Mutational analysis of a minibinder against a phage tail assembly chaperone

The target was a phage tail assembly chaperone from Veillonella magna, possibly a single domain of it.

Target sequence: MAVNVQDLISKKESIEAKKKQTYDFDTSIGTVTATMPSLSFMAEMSTMDDTSEAEQFLVLSMITEPNLKDKELQQAYECVEPIDIVRKLFLPGEIGELTKAILRTAGFGKGIEAKLHDELKN

Starting binder sequence: RRSAEEAFAEARRLYGEDVLKSDIPPSSFTPEEAAEFVEILEIAKALGEEYGDPDLGEAVFEFRYRKLIRRIEEARQ

Predicted complex (target, then binder):
Amino acid sequence: MAVNVQDLISKKESIEAKKKQTYDFDTSIGTVTATMPSLSFMAEMSTMDDTSEAEQFLVLSMITEPNLKDKELQQAYECVEPIDIVRKLFLPGEIGELTKAILRTAGFGKGIEAKLHDELKN
Amino acid sequence: RRSAEEAFAEARRLYGEDVLKSDIPPSSFTPEEAAEFVEILEIAKALGEEYGDPDLGEAVFEFRYRKLIRRIEEARQ
């Protein structure tokens, strides 16, 4: 039986809160905290031709702690553009792995099975 | 309907002068370049607001703005 509309209405705040959850990831530089990419962010990412650049931009943008955009940090690592910090901090393979891990928080890579709908049930 | 000059002034106020450093003034943008610049600012603002994270907005803006500037420089060679 499909979910009830009134239940969805009553769960609005809970559903919205799930989309703002943050997650911790253990990396070679320590634990980092990242947020779930939104549909708007994914749309912006889709405008990028370079997959490696898109992955680095996702990592830069979604990590909230530590603040990778911090100006003092950027200067200390001699970043020309903010995205440079990602290649300077993380191991080459970590960037792709972090991207996958962050995307999984948004439901990517989680299979959803289709089942034939039983129209004989009320 | 925003002009590129108005958007540039707002970008300077939001993100600072260093982000906007370029030899290409907004007064020299073609109509298409000006429209893209305005869109870049609006997207950056929208994402920063959505996440409650002004630094994210700045990063989106700087990333897109520098790509626009590089493309303009290449076109004017």

All structures and binding effects described here were computed, and none was measured.

With R70H, the binder was predicted to hold the target more weakly than did the starting design, which served as the reference. Arg70, in the binder's third helix, had formed a salt bridge with target Glu81. Histidine is shorter and mostly uncharged, so it probably could not maintain that pairing, although the mutant's placement was too uncertain to show this.

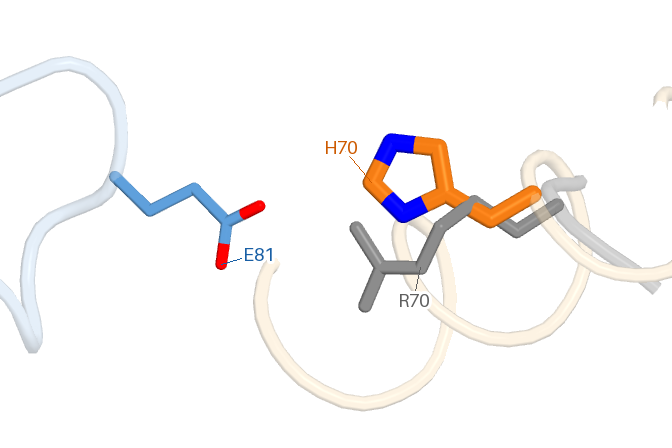
R70H beside target Glu81, with the old side chain in gray, the new one in orange and target residues in blue. Dashes in these pictures mark polar contacts in a single prediction; the text follows the consensus of the predictions, so the two can differ.

L56N with F63I, set against the reference, left the reference far ahead in predicted binding. In helix 3, binder Leu56 had rested on target Ser61, and binder Phe63 on target Met48, Glu53, Phe57 and Ile83. No reliable complex emerged. Making one side chain polar and shrinking the other plausibly weakened the packing, but their shares could not be separated.

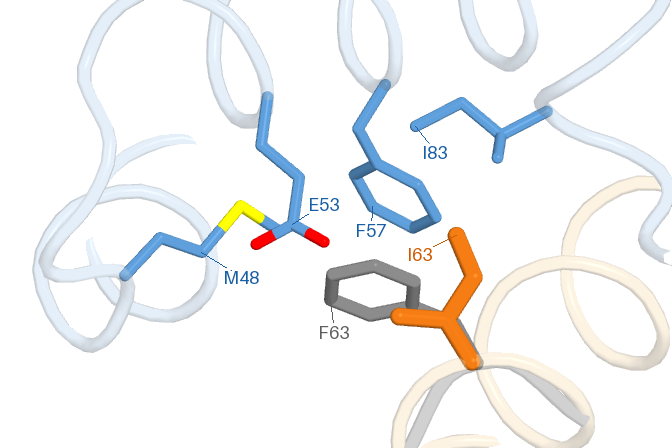
F63I, overlaid on the earlier design's pose, with target Met48, Glu53, Phe57 and Ile83.

For the mutant combining L56P, E58V and F63M, predicted affinity fell sharply, and the binding mode was unresolved. The same two packing positions were altered, and binder Glu58 gave up the charge that had paired with target Lys71. Proline, which lacks a backbone amide hydrogen, may also have disturbed helix 3.

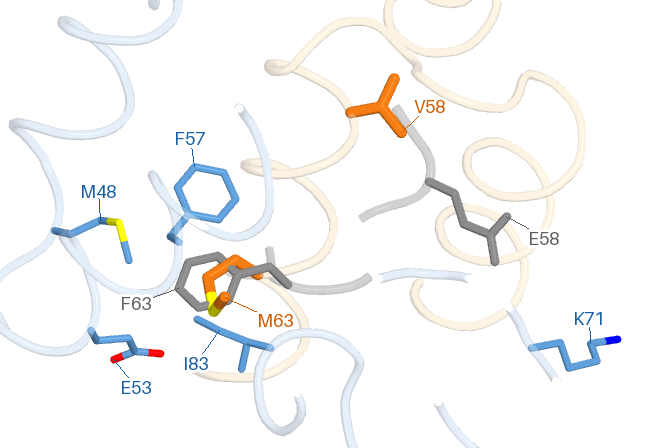
F63M and E58V with target Met48, Glu53, Phe57, Lys71 and Ile83.

R2M was expected to lower affinity. Arg2 lay in a loop at the binder's amino terminus and had no lasting contact with the target, yet the mutant could not be docked with confidence. The contacts did not explain this result, a reminder that a lost pose need not mean that an interface residue was hit.

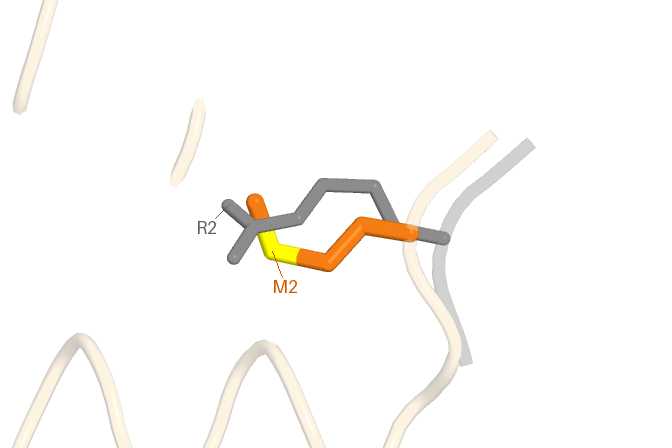
R2M, overlaid on the earlier design's pose, with no target residue near enough to draw.

The predicted effect of K67L on affinity was strongly detrimental. Lys67, in binder helix 3, had formed a salt bridge with target Glu53, and without it no dependable pose was found. Leucine offers a carboxylate neither a countercharge nor a hydrogen bond, so this single mutation suggested that the site needed a positive partner.

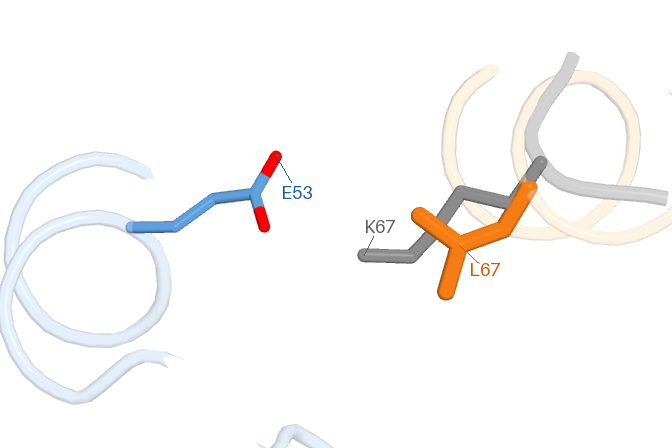
K67L beside target Glu53.

Were L47E and R64L adopted, the target would be held far more weakly, according to the prediction. Leu47, in binder helix 2, had packed against target Ser40, Phe41 and Glu44, while binder Arg64 had lain against the same Glu44 and formed a salt bridge with it. The mutant had no trustworthy placement. Adding a negative charge near Glu44 while removing its positive partner was probably repulsive.

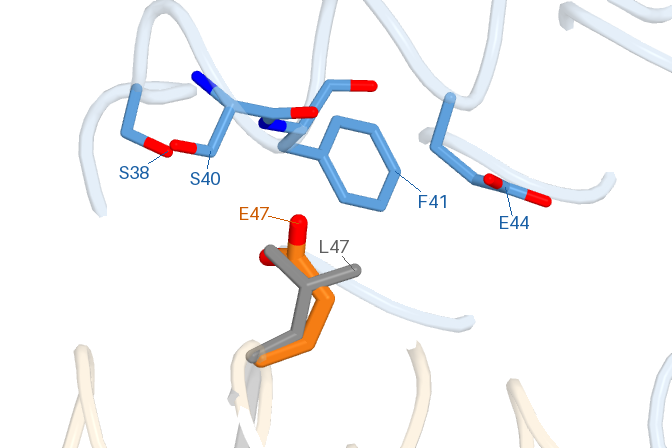
L47E, overlaid on the earlier design's pose, with target Ser38, Ser40, Phe41 and Glu44.

K21P, F63H and E74A together had the advantage over the reference in predicted binding, and this mutant became the new reference. Binder His63 no longer packed on target Met48, but kept a ring against Glu53, Phe57 and Ile83 and added a hydrogen bond to Glu53. Binder Arg66 also gained packing on target Val80 and a hydrogen bond to its backbone. A polar ring seemed suited to this partly charged, partly nonpolar patch. Binder positions 21, in a loop, and 74, in helix 3, made no steady target contact before or after, but could have acted through the fold, so the gain could not be assigned to His63 alone.

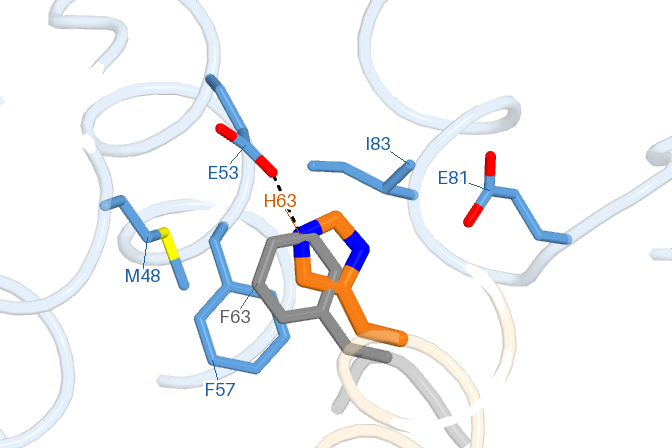
F63H with target Met48, Glu53, Phe57, Glu81 and Ile83.

For the A59R mutant, predicted affinity fell. Ala59, in binder helix 3, had touched only target Lys69, whereas arginine also packed on Leu60 and Ser61 and hydrogen-bonded to their backbone. New contacts formed from binder Asp18, Ile43 and Glu50 to target Lys71, Glu44 and Ser40, respectively. However, binder Asp55 lost its hydrogen bond to target Asn67 and its packing on Lys69, and binder Glu58 lost its salt bridge to Lys71. The long, positive side chain apparently disturbed interactions worth more than those it created.

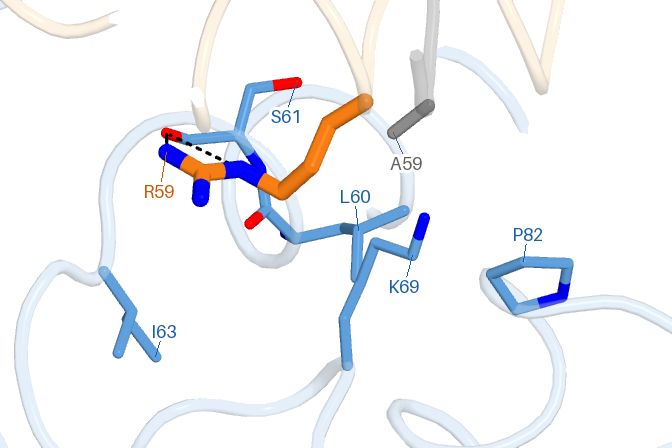
A59R with target Leu60, Ser61, Ile63, Lys69 and Pro82.

L47K with L56N was expected to lower affinity greatly, and the complex could not be modelled reliably. Lysine might in principle have paired with target Glu44, but both mutations put polar groups where leucines had packed, one against target Phe41 and its neighbours, the other against Ser61. Covering such groups without good partners is usually costly.

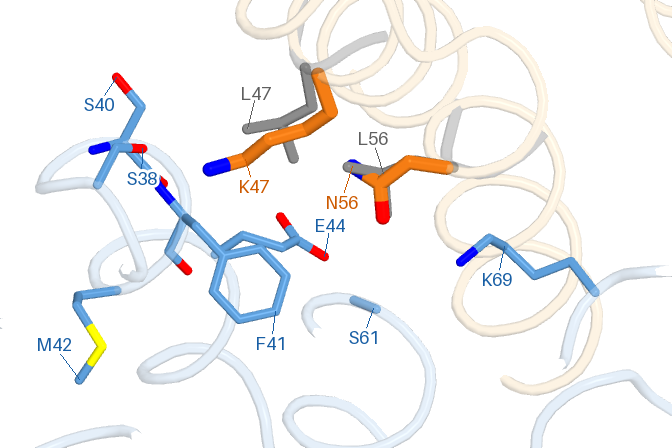
L56N and L47K, overlaid on the earlier design's pose, near target Ser40, Phe41, Glu44 and Ser61.

The computed effect of Y51L, V60I and K67H was severely detrimental, with no credible pose. Tyr51, in binder helix 2, had packed on target Thr35, Phe41 and Met62 and hydrogen-bonded to Ser38 and the backbone of Met36 and Ser38. A leucine side chain cannot make those bonds. Isoleucine also added bulk where binder Val60 had met target Glu44 and Phe57, and histidine was a poor substitute for the lysine paired with target Glu53. Any of these could have contributed.

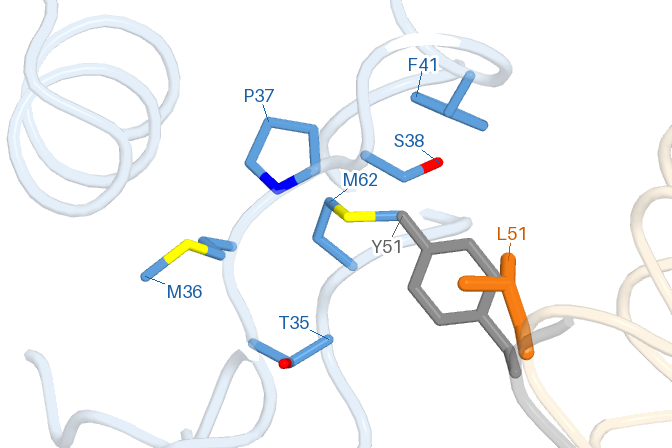
Y51L with target Thr35, Met36, Pro37, Ser38, Phe41 and Met62.

With A59V, the binder was predicted to hold the target more tightly, and the mutation was carried into the reference. Valine kept the contact with target Lys69 and extended the packing to Leu60 and Pro82, although binder Arg66 ceased to pack on target Val80. Taken with the arginine result, this suggested a small nonpolar space that alanine underfilled and valine could occupy without displacing neighbouring polar interactions.

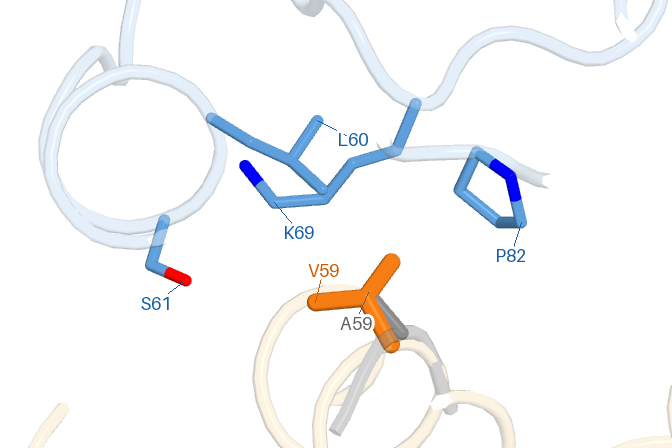
A59V with target Leu60, Ser61, Lys69 and Pro82.

In a comparison of D55T, L56Q and H63M with the reference, predicted binding heavily favored the reference. The mutations replaced the binder's partners for target Asn67 and Lys69, for Ser61, and for Glu53 and Phe57, respectively. Methionine could not reproduce the histidine's hydrogen bond, but with the pose undetermined, no single cause could be identified.

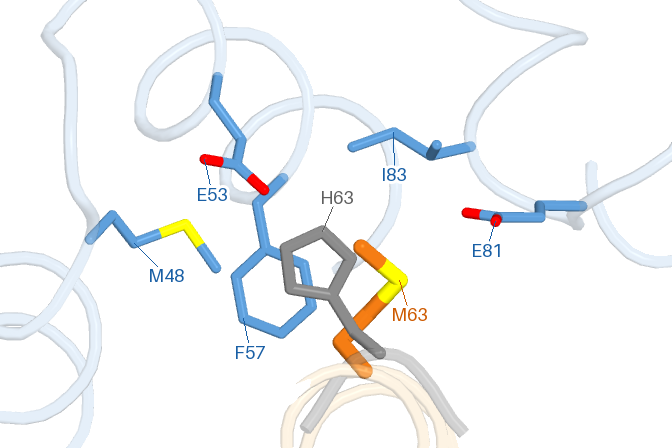
H63M with target Met48, Glu53, Phe57, Glu81 and Ile83.

For the mutant carrying E50I and L56A, predicted affinity dropped steeply, and its position on the target was uncertain. Glu50, in binder helix 2, had hydrogen-bonded to target Ser38, which an isoleucine side chain cannot do. Alanine, though nonpolar, may have been too short to replace the leucine against target Ser61.

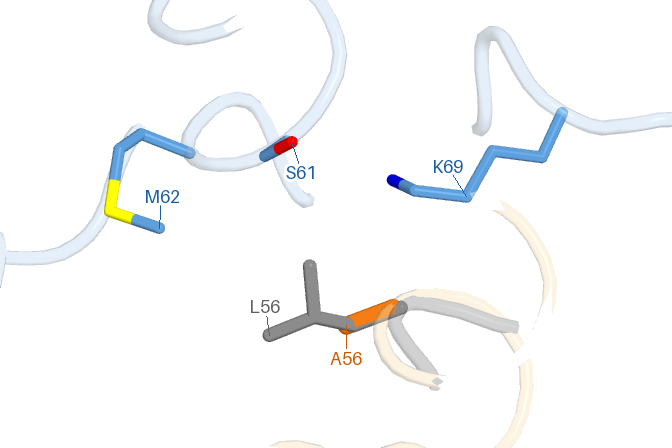
L56A, overlaid on the earlier design's pose, with target Ser61, Met62 and Lys69.

L47Y with Y51Q was expected to reduce affinity substantially, and no convincing complex was obtained. Both mutations fell on the target-facing side of binder helix 2. Tyrosine may have been too bulky for the leucine's place against target Ser40, Phe41 and Glu44, while glutamine lacked the ring that had packed on target Thr35, Phe41 and Met62.

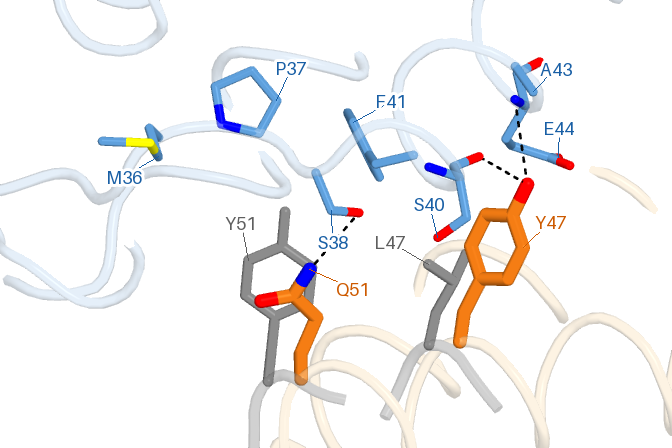
Y51Q and L47Y near target Met36, Ser38, Ser40, Phe41 and Glu44.

The predicted effect of Y51M with V59R was highly detrimental, again without a settled pose. Methionine preserved nonpolar character but lacked the hydroxyl for bonding to the target loop at Met36 and Ser38. Arginine replaced the valine fitted against target Leu60, Lys69 and Pro82, and had already been unfavorable there on its own.

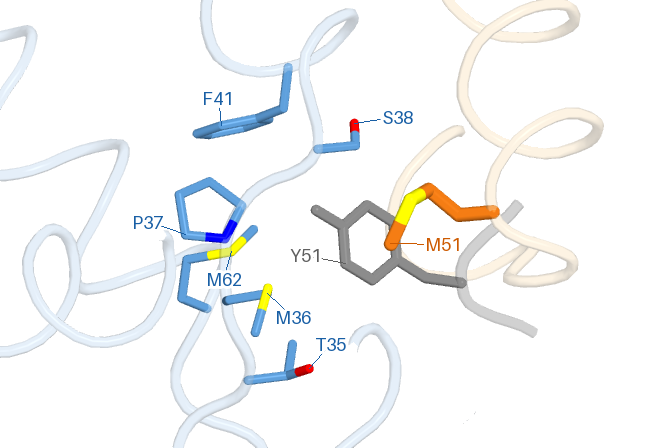
Y51M with target Thr35, Met36, Pro37, Ser38, Phe41 and Met62.

With D18A and I43V, the target was predicted to be held more tightly, and both mutations entered the reference. Binder position 18, in a loop, had no persistent target contact as either residue, and position 43, in helix 2, only grazed target Glu44 before and after. The contacts therefore offered no explanation, though an effect on the binder's own structure was possible.

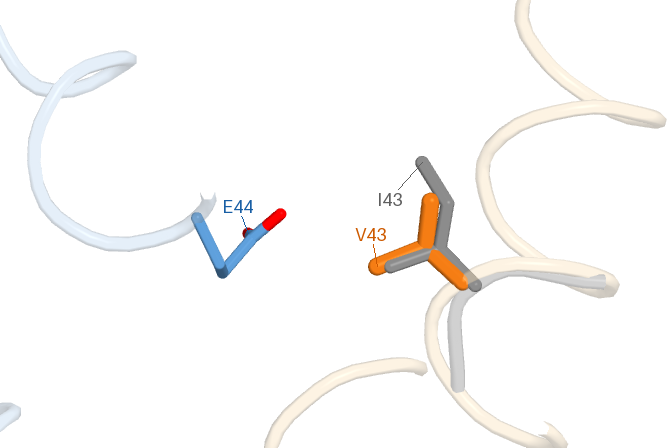
I43V beside target Glu44.

Y51Q, E58K and R70H together left the reference with a large advantage in predicted binding. Here a pose was obtained. Binder Gln51 merely brushed target Thr35, Met36, Ser38 and Met62, without the tyrosine's hydrogen bonds. Binder Lys58 and His70 made no stable target contact, so the salt bridges to Lys71 and Glu81 were gone, and binder Asp55 lost its hydrogen bond to target Asn67. New packing of binder Val59 on target Phe57 evidently did not compensate.

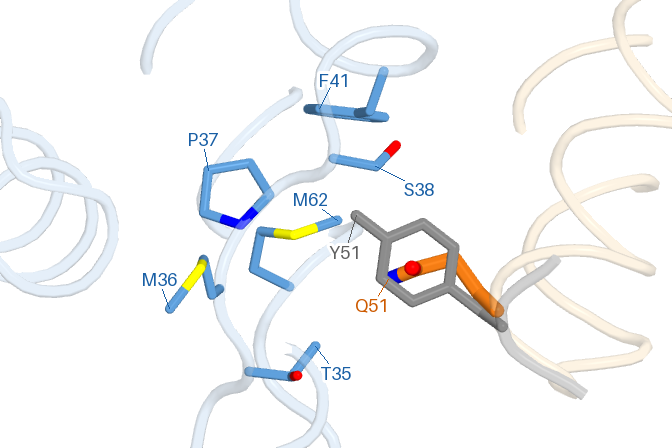
Y51Q with target Thr35, Met36, Pro37, Ser38, Phe41 and Met62.

For the mutant with F8Y and D23N, predicted affinity stayed about level, and the reference was retained. Binder positions 8, in helix 1, and 23, in a loop, did not engage the target in either design, consistent with tolerance of conservative changes there.

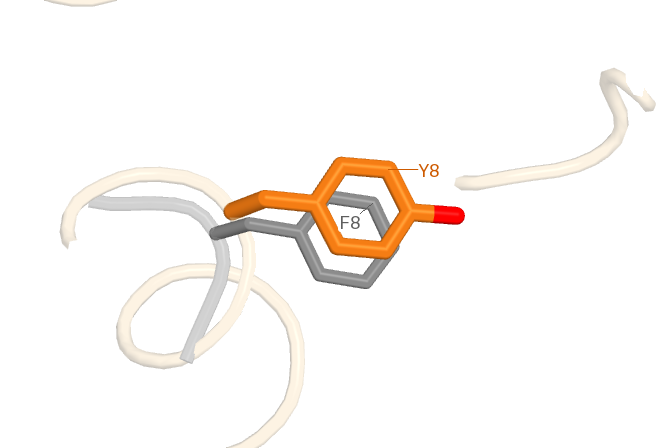
F8Y, with no target residue near enough to draw.

E50A with L56V was expected to weaken binding greatly, and the mutant could not be placed with any certainty. Alanine removed the group that had hydrogen-bonded to target Ser38. Valine is shorter than leucine and less favorable in a helix, so it may have supported the packing on target Ser61 poorly.

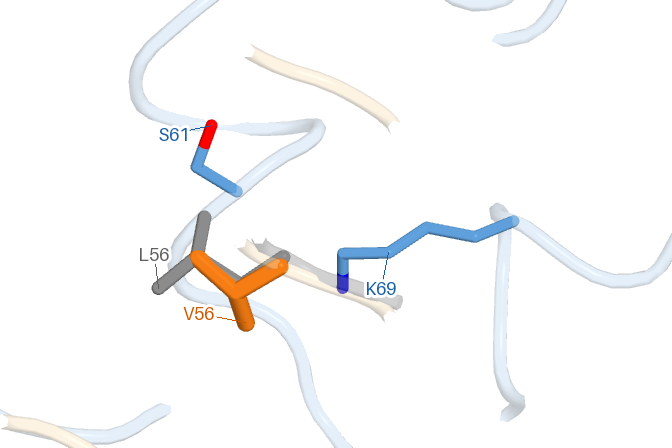
L56V, overlaid on the earlier design's pose, with target Ser61 and Lys69.

The best design overall carried D18A, K21P, I43V, A59V, F63H and E74A. It had a confidently modelled interface and was predicted to bind far better than the starting design.

Final binder sequence: RRSAEEAFAEARRLYGEAVLPSDIPPSSFTPEEAAEFVEILEVAKALGEEYGDPDLGEVVFEHRYRKLIRRIEAARQ

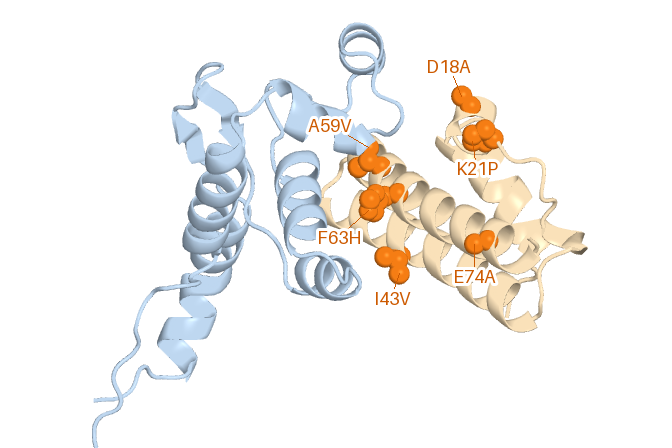
The final complex, with the target in pale blue, the binder in pale orange and the side chains that differ from the start as orange spheres.

The predictions favored a binder that met this target with closely fitted packing residues on helices 2 and 3, flanked by complementary charges. On helix 2, they favored leucine at 47 against target Phe41, a hydrogen-bond acceptor at 50 for target Ser38, and tyrosine at 51 to combine ring packing with bonds to the Met36 to Ser38 loop. On helix 3, they favored leucine at 56 against target Ser61, valine at 59 against Leu60, Lys69 and Pro82, valine at 60 against Phe57, and a ring at 63, with histidine able to bond to Glu53. Binder Arg64, Lys67 and Arg70 answered target Glu44, Glu53 and Glu81, while binder Asp55 and Glu58 met target Asn67 and Lys71.

The evidence was most direct at binder positions 59, 67 and 70, where single mutations argued against a long, positive residue at the first and against giving up the positive charge at the other two. Every mutant that replaced Leu47, Glu50, Tyr51 or Leu56 was predicted to bind far worse, although each carried more than one mutation. The predictions thus favored leaving those residues intact, preserving the salt bridges, and filling spare room with only a modest increase in nonpolar bulk.